Sixteen Mutants of a Minibinder for a Streptomyces MaoC-like Protein

The target is a MaoC-like domain-containing protein from Streptomyces.

Target sequence: MGAVKYWEDLAHAPVRRFGPVVFGSALLDQLLDLMGEKHPVHDSDDFARGTDRRRRIVPGGFIHSITSGWVVQHGSPAAVVGMRRLGWDFVRPLYPDTPFWFTTATDRAEEIDDRIGLVETTRRVFDENDRTYAIGRMSVVLLRHAAQRNAATGRVQ

Starting minibinder: MRKRLRVTLRGFDRDGEPSEPIVLIADDDDEAAVLLAPLLYYVQSSPYIYGFLIEIEEVDEDDED

The two are predicted to dock like this:
């Protein structure tokens, strides 16, 4: 998927489904070392077994980053100006080496001006049995395609 | 006048109760994006493992708080 998506493209985009995605334990170790994160729940299977979680989990920030990268690689990049809201609810622990899927959905879209618009989206992470593990909600500002087309042609009305 | 961005982080505990906010100021969208990495690291500490919310809003440089 090569074409960049603009506000108009995402405003009425259909629900998209991605996966399976597998986040490996070895990669988790490398990323935790790189990021300097040593929280016991994420860093040690033995410590996680001493808590309500029975082994280490995939950190929520990695879930956001992995799914975002997956959309770019297996979908289309978007003409993002900036983020305005990023929230996640982690309802079930996601473990490494376990396949997951996710959907993207546009909840609403709002014009800001002739150059940019806002899109609110929901990302749901689930397993093969459709059990929900995480729900992400994002609000992003995107360039409008109409403003780019008008600027390129010089036909501003 | 330059518009800056106020970046606010809240985590949520097991019962859905929000934490006290962490508030940072970014000069523009690029700096706000850079701040996401340390905020995502911070939110992964207990008790924030049940959820988080980052809000980014434009503020005038003349706004005082």
């Amino acid at each position: 998927m090569g074409a960049v998506k603009y506000w108009e493209d995402l405003a009425h985009a259909p629900v998209r489904r991605f996966g399976p995605v597998v986040f490996g334990s070895a990669l988790l170790d490398q990323l935790l070392d790189l990021m300097g994160e040593k929280h016991p729940v994420h860093d040690s299977d033995d410590f996680a077994r001493g808590t309500d979680r029975r082994r280490r989990i995939v950190p929520g920030g990695f879930i956001h980053s992995i799914t975002s990268g997956w959309v770019v690689q297996h979908g289309s990049p978007a003409a993002v100006v900036g983020m305005r809201r990023l929230g996640w609810d982690f309802v079930r622990p996601l473990y490494p080496d376990t396949p997951f899927w996710f959907t993207t959905a546009t909840d609403r879209a709002e014009e800001i001006d002739d150059r940019i618009g806002l899109v609110e989206t929901t990302r749901r992470v689930f397993d093969e049995n459709d059990r929900t593990y995480a729900i992400g909600r994002m609000s992003v500002v995107l360039l409008r395609h109409a403003a780019q087309r008008n600027a390129a042609t010089g036909r501003v009305q | 006048m330059r518009k800056r961005l106020r970046v606010t982080l809240r985590g949520f505990d097991r019962d859905g109760e929000p934490s006290e906010p962490i508030v940072l100021i970014a000069d523009d969208d690029d700096e706000a994006a850079v701040l996401l990495a340390p905020l995502l690291y911070y939110v992964q500490s207990s008790p924030y493992i049940y959820g988080f919310l980052i809000e980014i809003e434009e503020v005038d440089e003349d706004d005082e708080d």

Every structure and every binding effect described here was computed by a prediction model; none was measured in a laboratory.

1. The first mutant was L36Y + Q44R + F52Y. In the starting design, the binder's Leu36, on the first helix, sat against the target's Met83. Gln44, further along that helix, hydrogen-bonded through its backbone to the target's His42 and rested on Pro59. Phe52, in the third strand, covered the target's Leu86, Trp88 and Phe90 and paired with Trp88 backbone to backbone. The trio is likely, relative to the parent sequence, detrimental to binding the target, by the model's estimate. The binder could no longer be placed with confidence, so no new contacts can be read. One possible reason is that tyrosine brought a polar hydroxyl to two greasy contacts, but the three substitutions were not separated. The parent sequence stayed as it was.

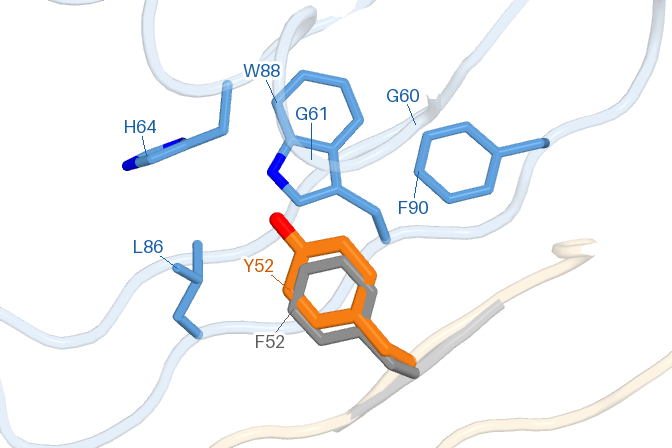
F52Y on the binder, with the old side chain in gray, the new one in orange and target residues including Leu86, Trp88 and Phe90 in blue. Here and below, any dashes link polar atoms that lie close in one sampled model; the text follows the consensus of the predictions, so the two can differ.

2. Next came S45N + L53Y + I56Q. The binder's Ser45, on the helix, only grazed the target's His39. Leu53, in the third strand, lay against Arg85. Ile56, near that strand's end, rested on Met83 and Arg84 and shared a backbone-to-backbone hydrogen bond with Arg84. A note on this mutant: predicted binding goes down. Its placement on the target became uncertain, leaving no contacts to compare. Glutamine is polar where isoleucine was greasy, which may have weakened the contact with Met83, though the other two substitutions could also have contributed. None was kept.

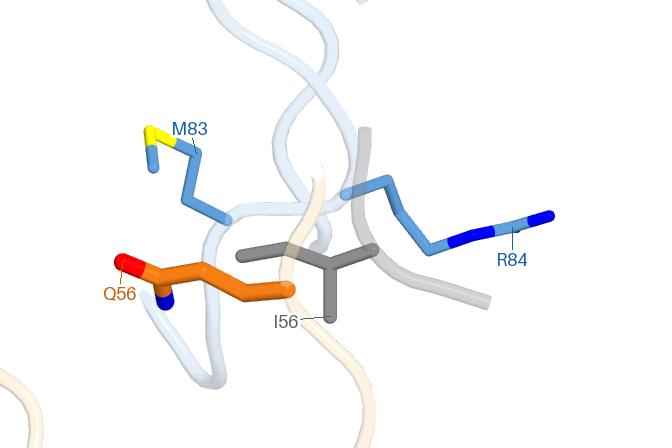
I56Q on the binder, beside the target's Met83 and Arg84.

3. The third mutant was D29S + Y41W + I56T. The binder's Asp29, on the first helix, touched the target's Gly82 and formed a salt bridge with Arg84. Tyr41, on the same helix, leaned on Glu37, and Ile56 held its place over Met83 and Arg84. Set against the parent sequence, this variant is a weaker binder of the target, according to the model. Again the pose was too uncertain to read. Serine carries no charge, so it could not have kept the salt bridge to Arg84; that may be part of the loss. The parent sequence carried on unchanged.

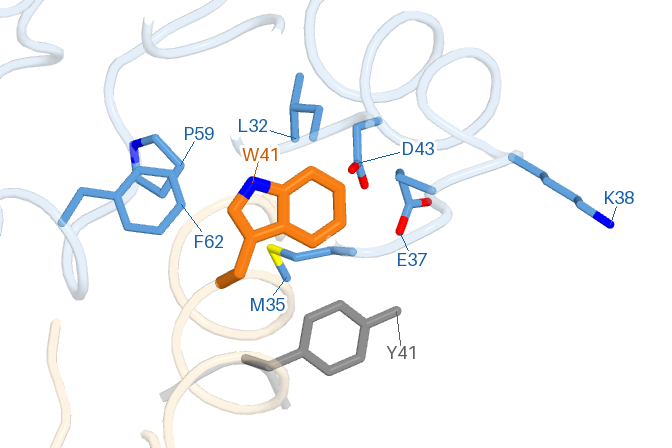
Y41W on the binder, among target residues including Met35, Glu37, Pro59 and Phe62.

4. D29Q + L40S + I56E returned to two of those positions. Asp29 still bridged to the target's Arg84 and Ile56 still covered Met83 and Arg84, while the binder's Leu40, on the helix, had no steady contact with the target. Given these three substitutions, the model would expect binding that is diminished. It gave no dependable placement. Glutamine, like serine, lacks the charge that Asp29 offered Arg84, and glutamate puts a charge where a greasy side chain had met Met83. Either may have hurt, but the mutant cannot say which. All three were dropped.

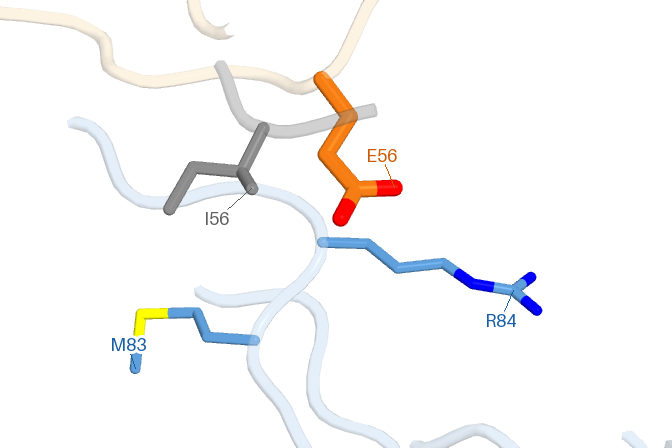
I56E on the binder, facing the target's Met83 and Arg84.

5. Y41L + Q44A + G51S changed two helix positions and one in the third strand. The binder's Tyr41 leaned on the target's Glu37. Gln44 made its backbone hydrogen bond to His42 and touched Pro59. Gly51 came only lightly near Trp88, Asp89 and Phe90. The forecast for this mutant: a binder likely tighter than the parent sequence. The binder shifted on the target. Leu41 now brushed Met35 and Phe62, Ala44 settled against Gly61 and Phe62, Ser51 rested on Asp89, and the binder's Val43 gained contact with Gly61. Glu55 gave up its packing against Arg85. Smaller, greasier side chains on the helix may suit this patch better, though the three substitutions share the credit. Together they became the new parent sequence.

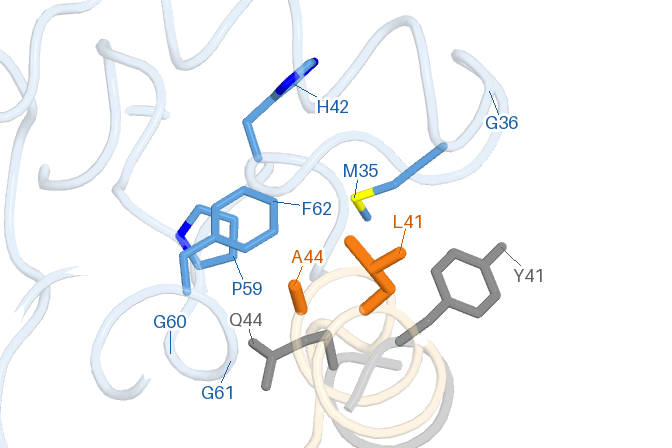
Y41L and Q44A on the binder's helix, near target residues including Met35, Gly61 and Phe62.

6. I56V was tried alone. The binder's Ile56 still sat on the target's Met83 and Arg84, with its backbone paired to Arg84. The substitution yields a binder that, compared to the parent sequence, is predicted to grip the target less firmly. Val56 kept all of those contacts, yet Ala44, over on the helix, lost its contact with Gly61. Valine is slightly smaller than isoleucine, so it may simply fill the space less well. Isoleucine stayed.

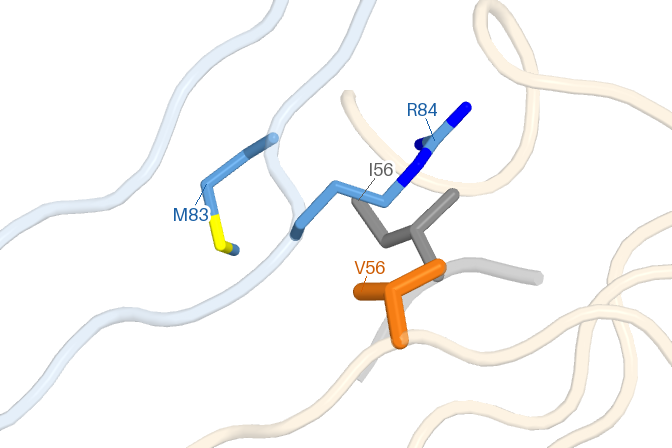
I56V on the binder, against the target's Met83 and Arg84.

7. L40I + A44L + S51A followed. In the new parent sequence the binder's Leu40 lightly touched the target's Gly61, His64, Ser65 and Leu86. Ala44 lay on Gly61 and Phe62, and Ser51 on Asp89. The combination is likely, relative to the parent sequence, strongly detrimental to binding the target in the model's view. No reliable pose remained. Leucine is much bulkier than alanine and may not have fitted at position 44, but the other two substitutions were never ruled out. The parent sequence was retained.

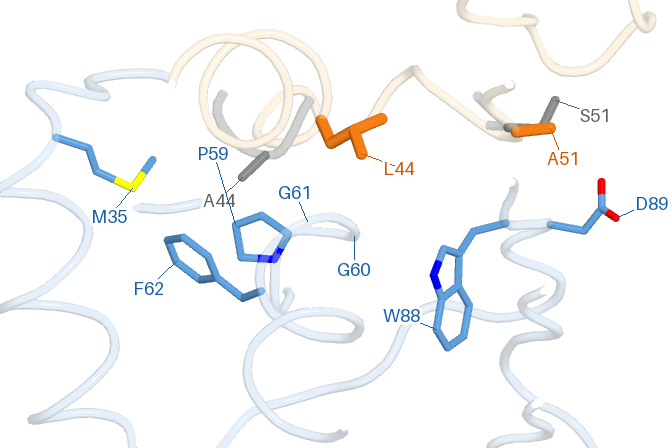
A44L and S51A on the binder, with target residues including Gly61, Phe62 and Asp89.

8. D29E + Y50W + S51R came next. The binder's Asp29 now touched the target's Val81 and Gly82 as well as bridging to Arg84. Tyr50, in the third strand, paired with Phe90 through the backbone, and Ser51 rested on Asp89. A note on this mutant: predicted binding goes down. Glu29 kept the salt bridge but lost the packing on Val81 and Gly82. Trp50 kept its backbone pairing, and Arg51 added a salt bridge to Asp89. Meanwhile the binder's Val43 and Ala44 both lost contact with Gly61. The new charge pair apparently did not make up for the lost packing. None of the three was adopted.

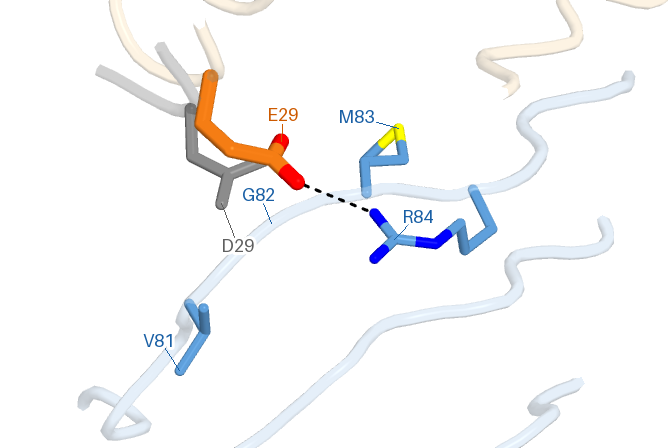
D29E on the binder, near the target's Val81, Gly82, Met83 and Arg84.

9. D65N altered the binder's last residue, in a loop with no steady contact with the target. Set against the parent sequence, this variant is an equivalent binder of the target, as far as the model can tell. Asn65 touched nothing either. The substitution removes a negative charge, but probably too far from the target to matter. The aspartate was left in place.

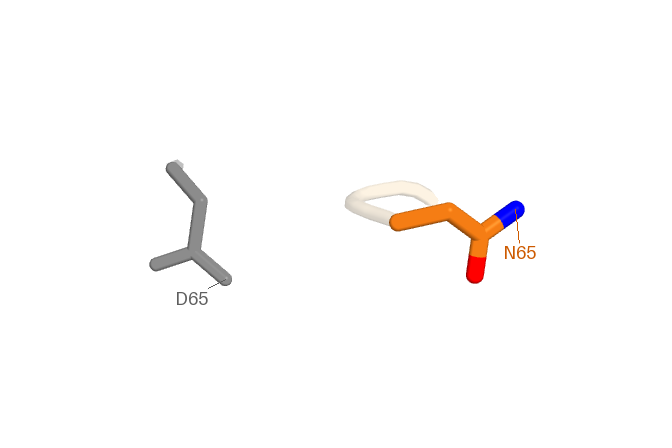
D65N at the end of the binder, with no target residue close enough to be drawn.

10. A44L + I56V + V59E revisited two positions and added a third. The binder's Ala44 sat on the target's Gly61 and Phe62, and Ile56 on Met83 and Arg84. Val59, late in the third strand, had no steady contact. Given these substitutions, the model would expect binding that is severely diminished. The pose was lost. I56V had cost binding alone without losing the pose, so something more was at work here. The bulk of leucine at position 44 is a reasonable suspect, but V59E is not excluded. The parent sequence stood.

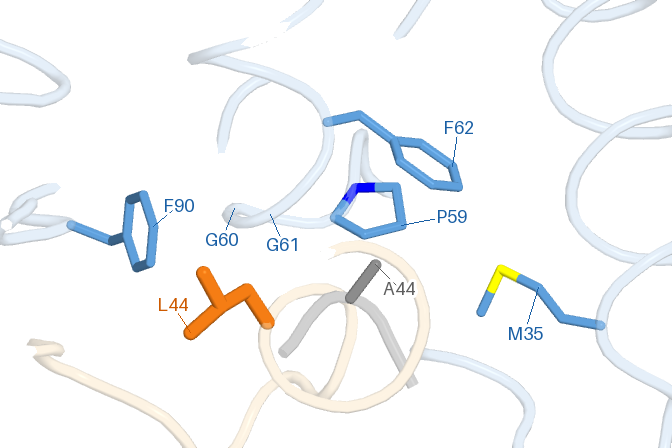
A44L laid onto the earlier design's pose, near target residues including Pro59, Gly61 and Phe62.

11. Y50K was tested alone. The binder's Tyr50 met the target's Phe90 through a backbone-to-backbone hydrogen bond. The forecast for this mutant: a binder likely looser than the parent sequence. Lys50 kept that hydrogen bond. Elsewhere, the binder's Leu40 gained contact with Gly61 while Ala44 lost its own. Swapping an aromatic ring for a charged chain may have played a part, but these contacts do not clearly explain the drop. Tyrosine remained.

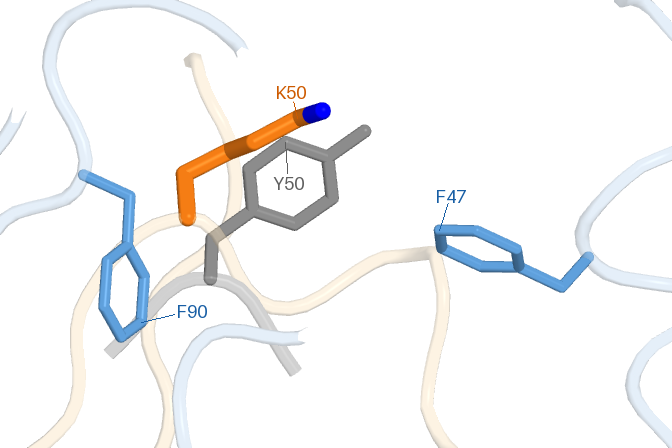
Y50K on the binder, near the target's Phe47 and Phe90.

12. A44G + L53P + I56V mixed helix and strand. The binder's Ala44 rested on the target's Gly61 and Phe62, Leu53 on Arg85, and Ile56 on Met83 and Arg84. The mutant yields a binder that, compared to the parent sequence, is predicted to grip the target far less firmly. No trustworthy placement survived. Proline generally disrupts strands, making L53P a likely contributor, while glycine also removes the small greasy contact at position 44. The effects cannot be divided between them. All were discarded.

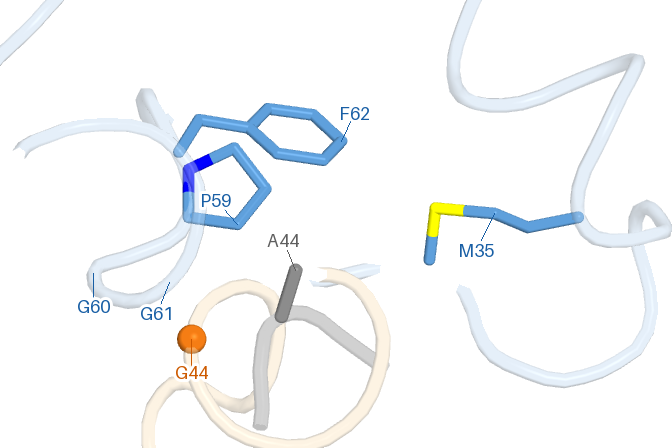
A44G laid onto the earlier design's pose, near target residues including Gly61 and Phe62.

13. S45A + Y48E + Y50K combined the earlier lysine with two new substitutions. The binder's Ser45 lay against the target's His39, Tyr48, in a loop, just reached Asp45, and Tyr50 paired with Phe90 through the backbone. This set is likely, relative to the parent sequence, beneficial for binding the target, the model suggests. Ala45 lightly met Met35 and Glu37, Glu48 touched nothing steadily, and Lys50 kept its backbone pairing. The contacts do not explain the gain. Since Y50K alone was predicted to hurt, its effect seems to depend on its neighbors. All three were carried forward.

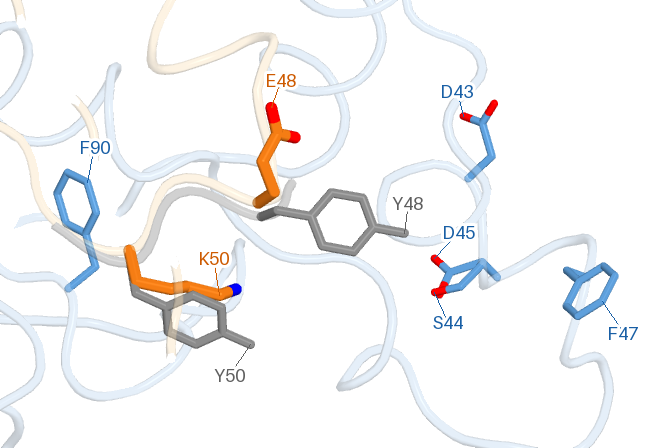
Y48E and Y50K on the binder, near target residues including Asp45 and Phe90.

14. L35N changed a helix residue of the binder that had no steady contact with the target. A note on this mutant: predicted binding goes up. Asn35 made no steady contact either, so the interface offers no direct explanation. If this position faces water, a polar side chain would suit it better than a greasy one. Asn35 joined the parent sequence.

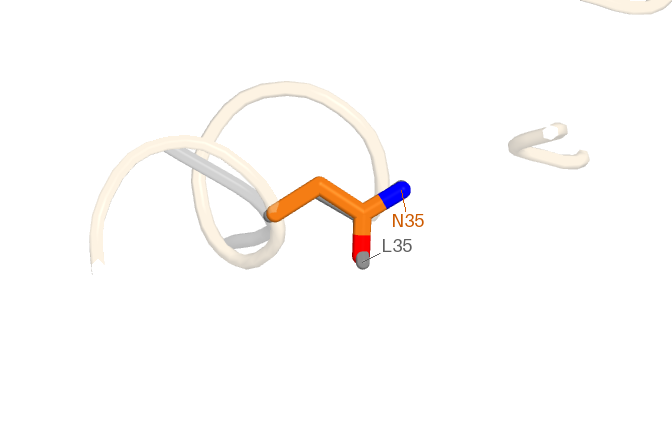
L35N on the binder's helix, with no target residue close enough to be drawn.

15. I22V + D29E + I56V followed. The binder's Ile22, in the second strand, had no steady contact with the target. Asp29 touched Val81 and Gly82 and bridged to Arg84, while Ile56 covered Met83 and Arg84. Set against the parent sequence, this variant is a far weaker binder of the target, by prediction. The model lost its confident placement. Glutamate keeps aspartate's charge but is longer, and may sit less well beside Gly82; the mutant does not isolate that effect. The parent sequence was unchanged.

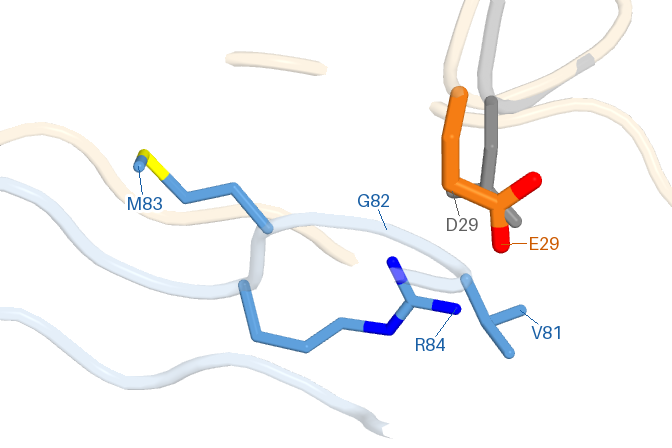
D29E laid onto the earlier design's pose, near the target's Val81, Gly82, Met83 and Arg84.

16. L41A + P47K + I56E came last. The binder's Leu41 rested on the target's Met35, Pro47 sat in a loop without steady contact, and Ile56 covered Met83 and Arg84. Given these substitutions, the model would expect binding that is greatly diminished. No clear pose was left. Alanine offers less greasy surface to Met35, and glutamate again set a charge beside Met83; both are plausible causes, neither proven. The parent sequence was kept.

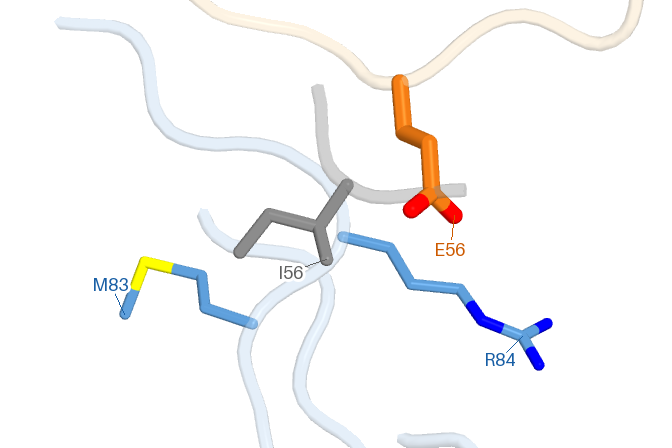
I56E on the binder, facing the target's Met83 and Arg84.

The best design overall was therefore the mutant from trial 14, which carries Y41L, Q44A, G51S, S45A, Y48E, Y50K and L35N. It was predicted to bind far better than the starting design.

Final sequence: MRKRLRVTLRGFDRDGEPSEPIVLIADDDDEAAVNLAPLLLYVAASPEIKSFLIEIEEVDEDDED

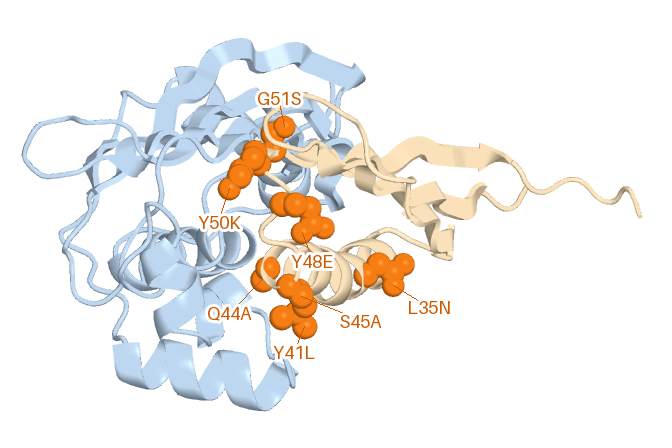
The whole final complex, with the target in pale blue, the binder in pale orange and the side chains that differ from the start as orange spheres.

What does this target want from a binder? The predictions favor a strand, binder residues 50 to 56, paired with the target's strand from Arg84 to Phe90. Position 56 wants isoleucine: even valine was predicted to be worse alone, and mutants with glutamine, threonine or glutamate there also fell. Phe52 covers Leu86, Trp88 and Phe90, and Leu53 lies on Arg85; changes to either were only tried in company, and lost. Avoid proline within this strand.

On the helix, the predictions favor a short acid, Asp29, for Arg84, and modest greasy side chains, Leu41 and Ala44, near Met35, Gly61 and Phe62. Mutants with leucine or glycine at position 44 did much worse, though never with that substitution alone. Lysine at position 50 looks helpful only alongside the right neighbors. Finally, positions away from the target can still matter, as Asn35 suggests, or make no difference, as at position 65.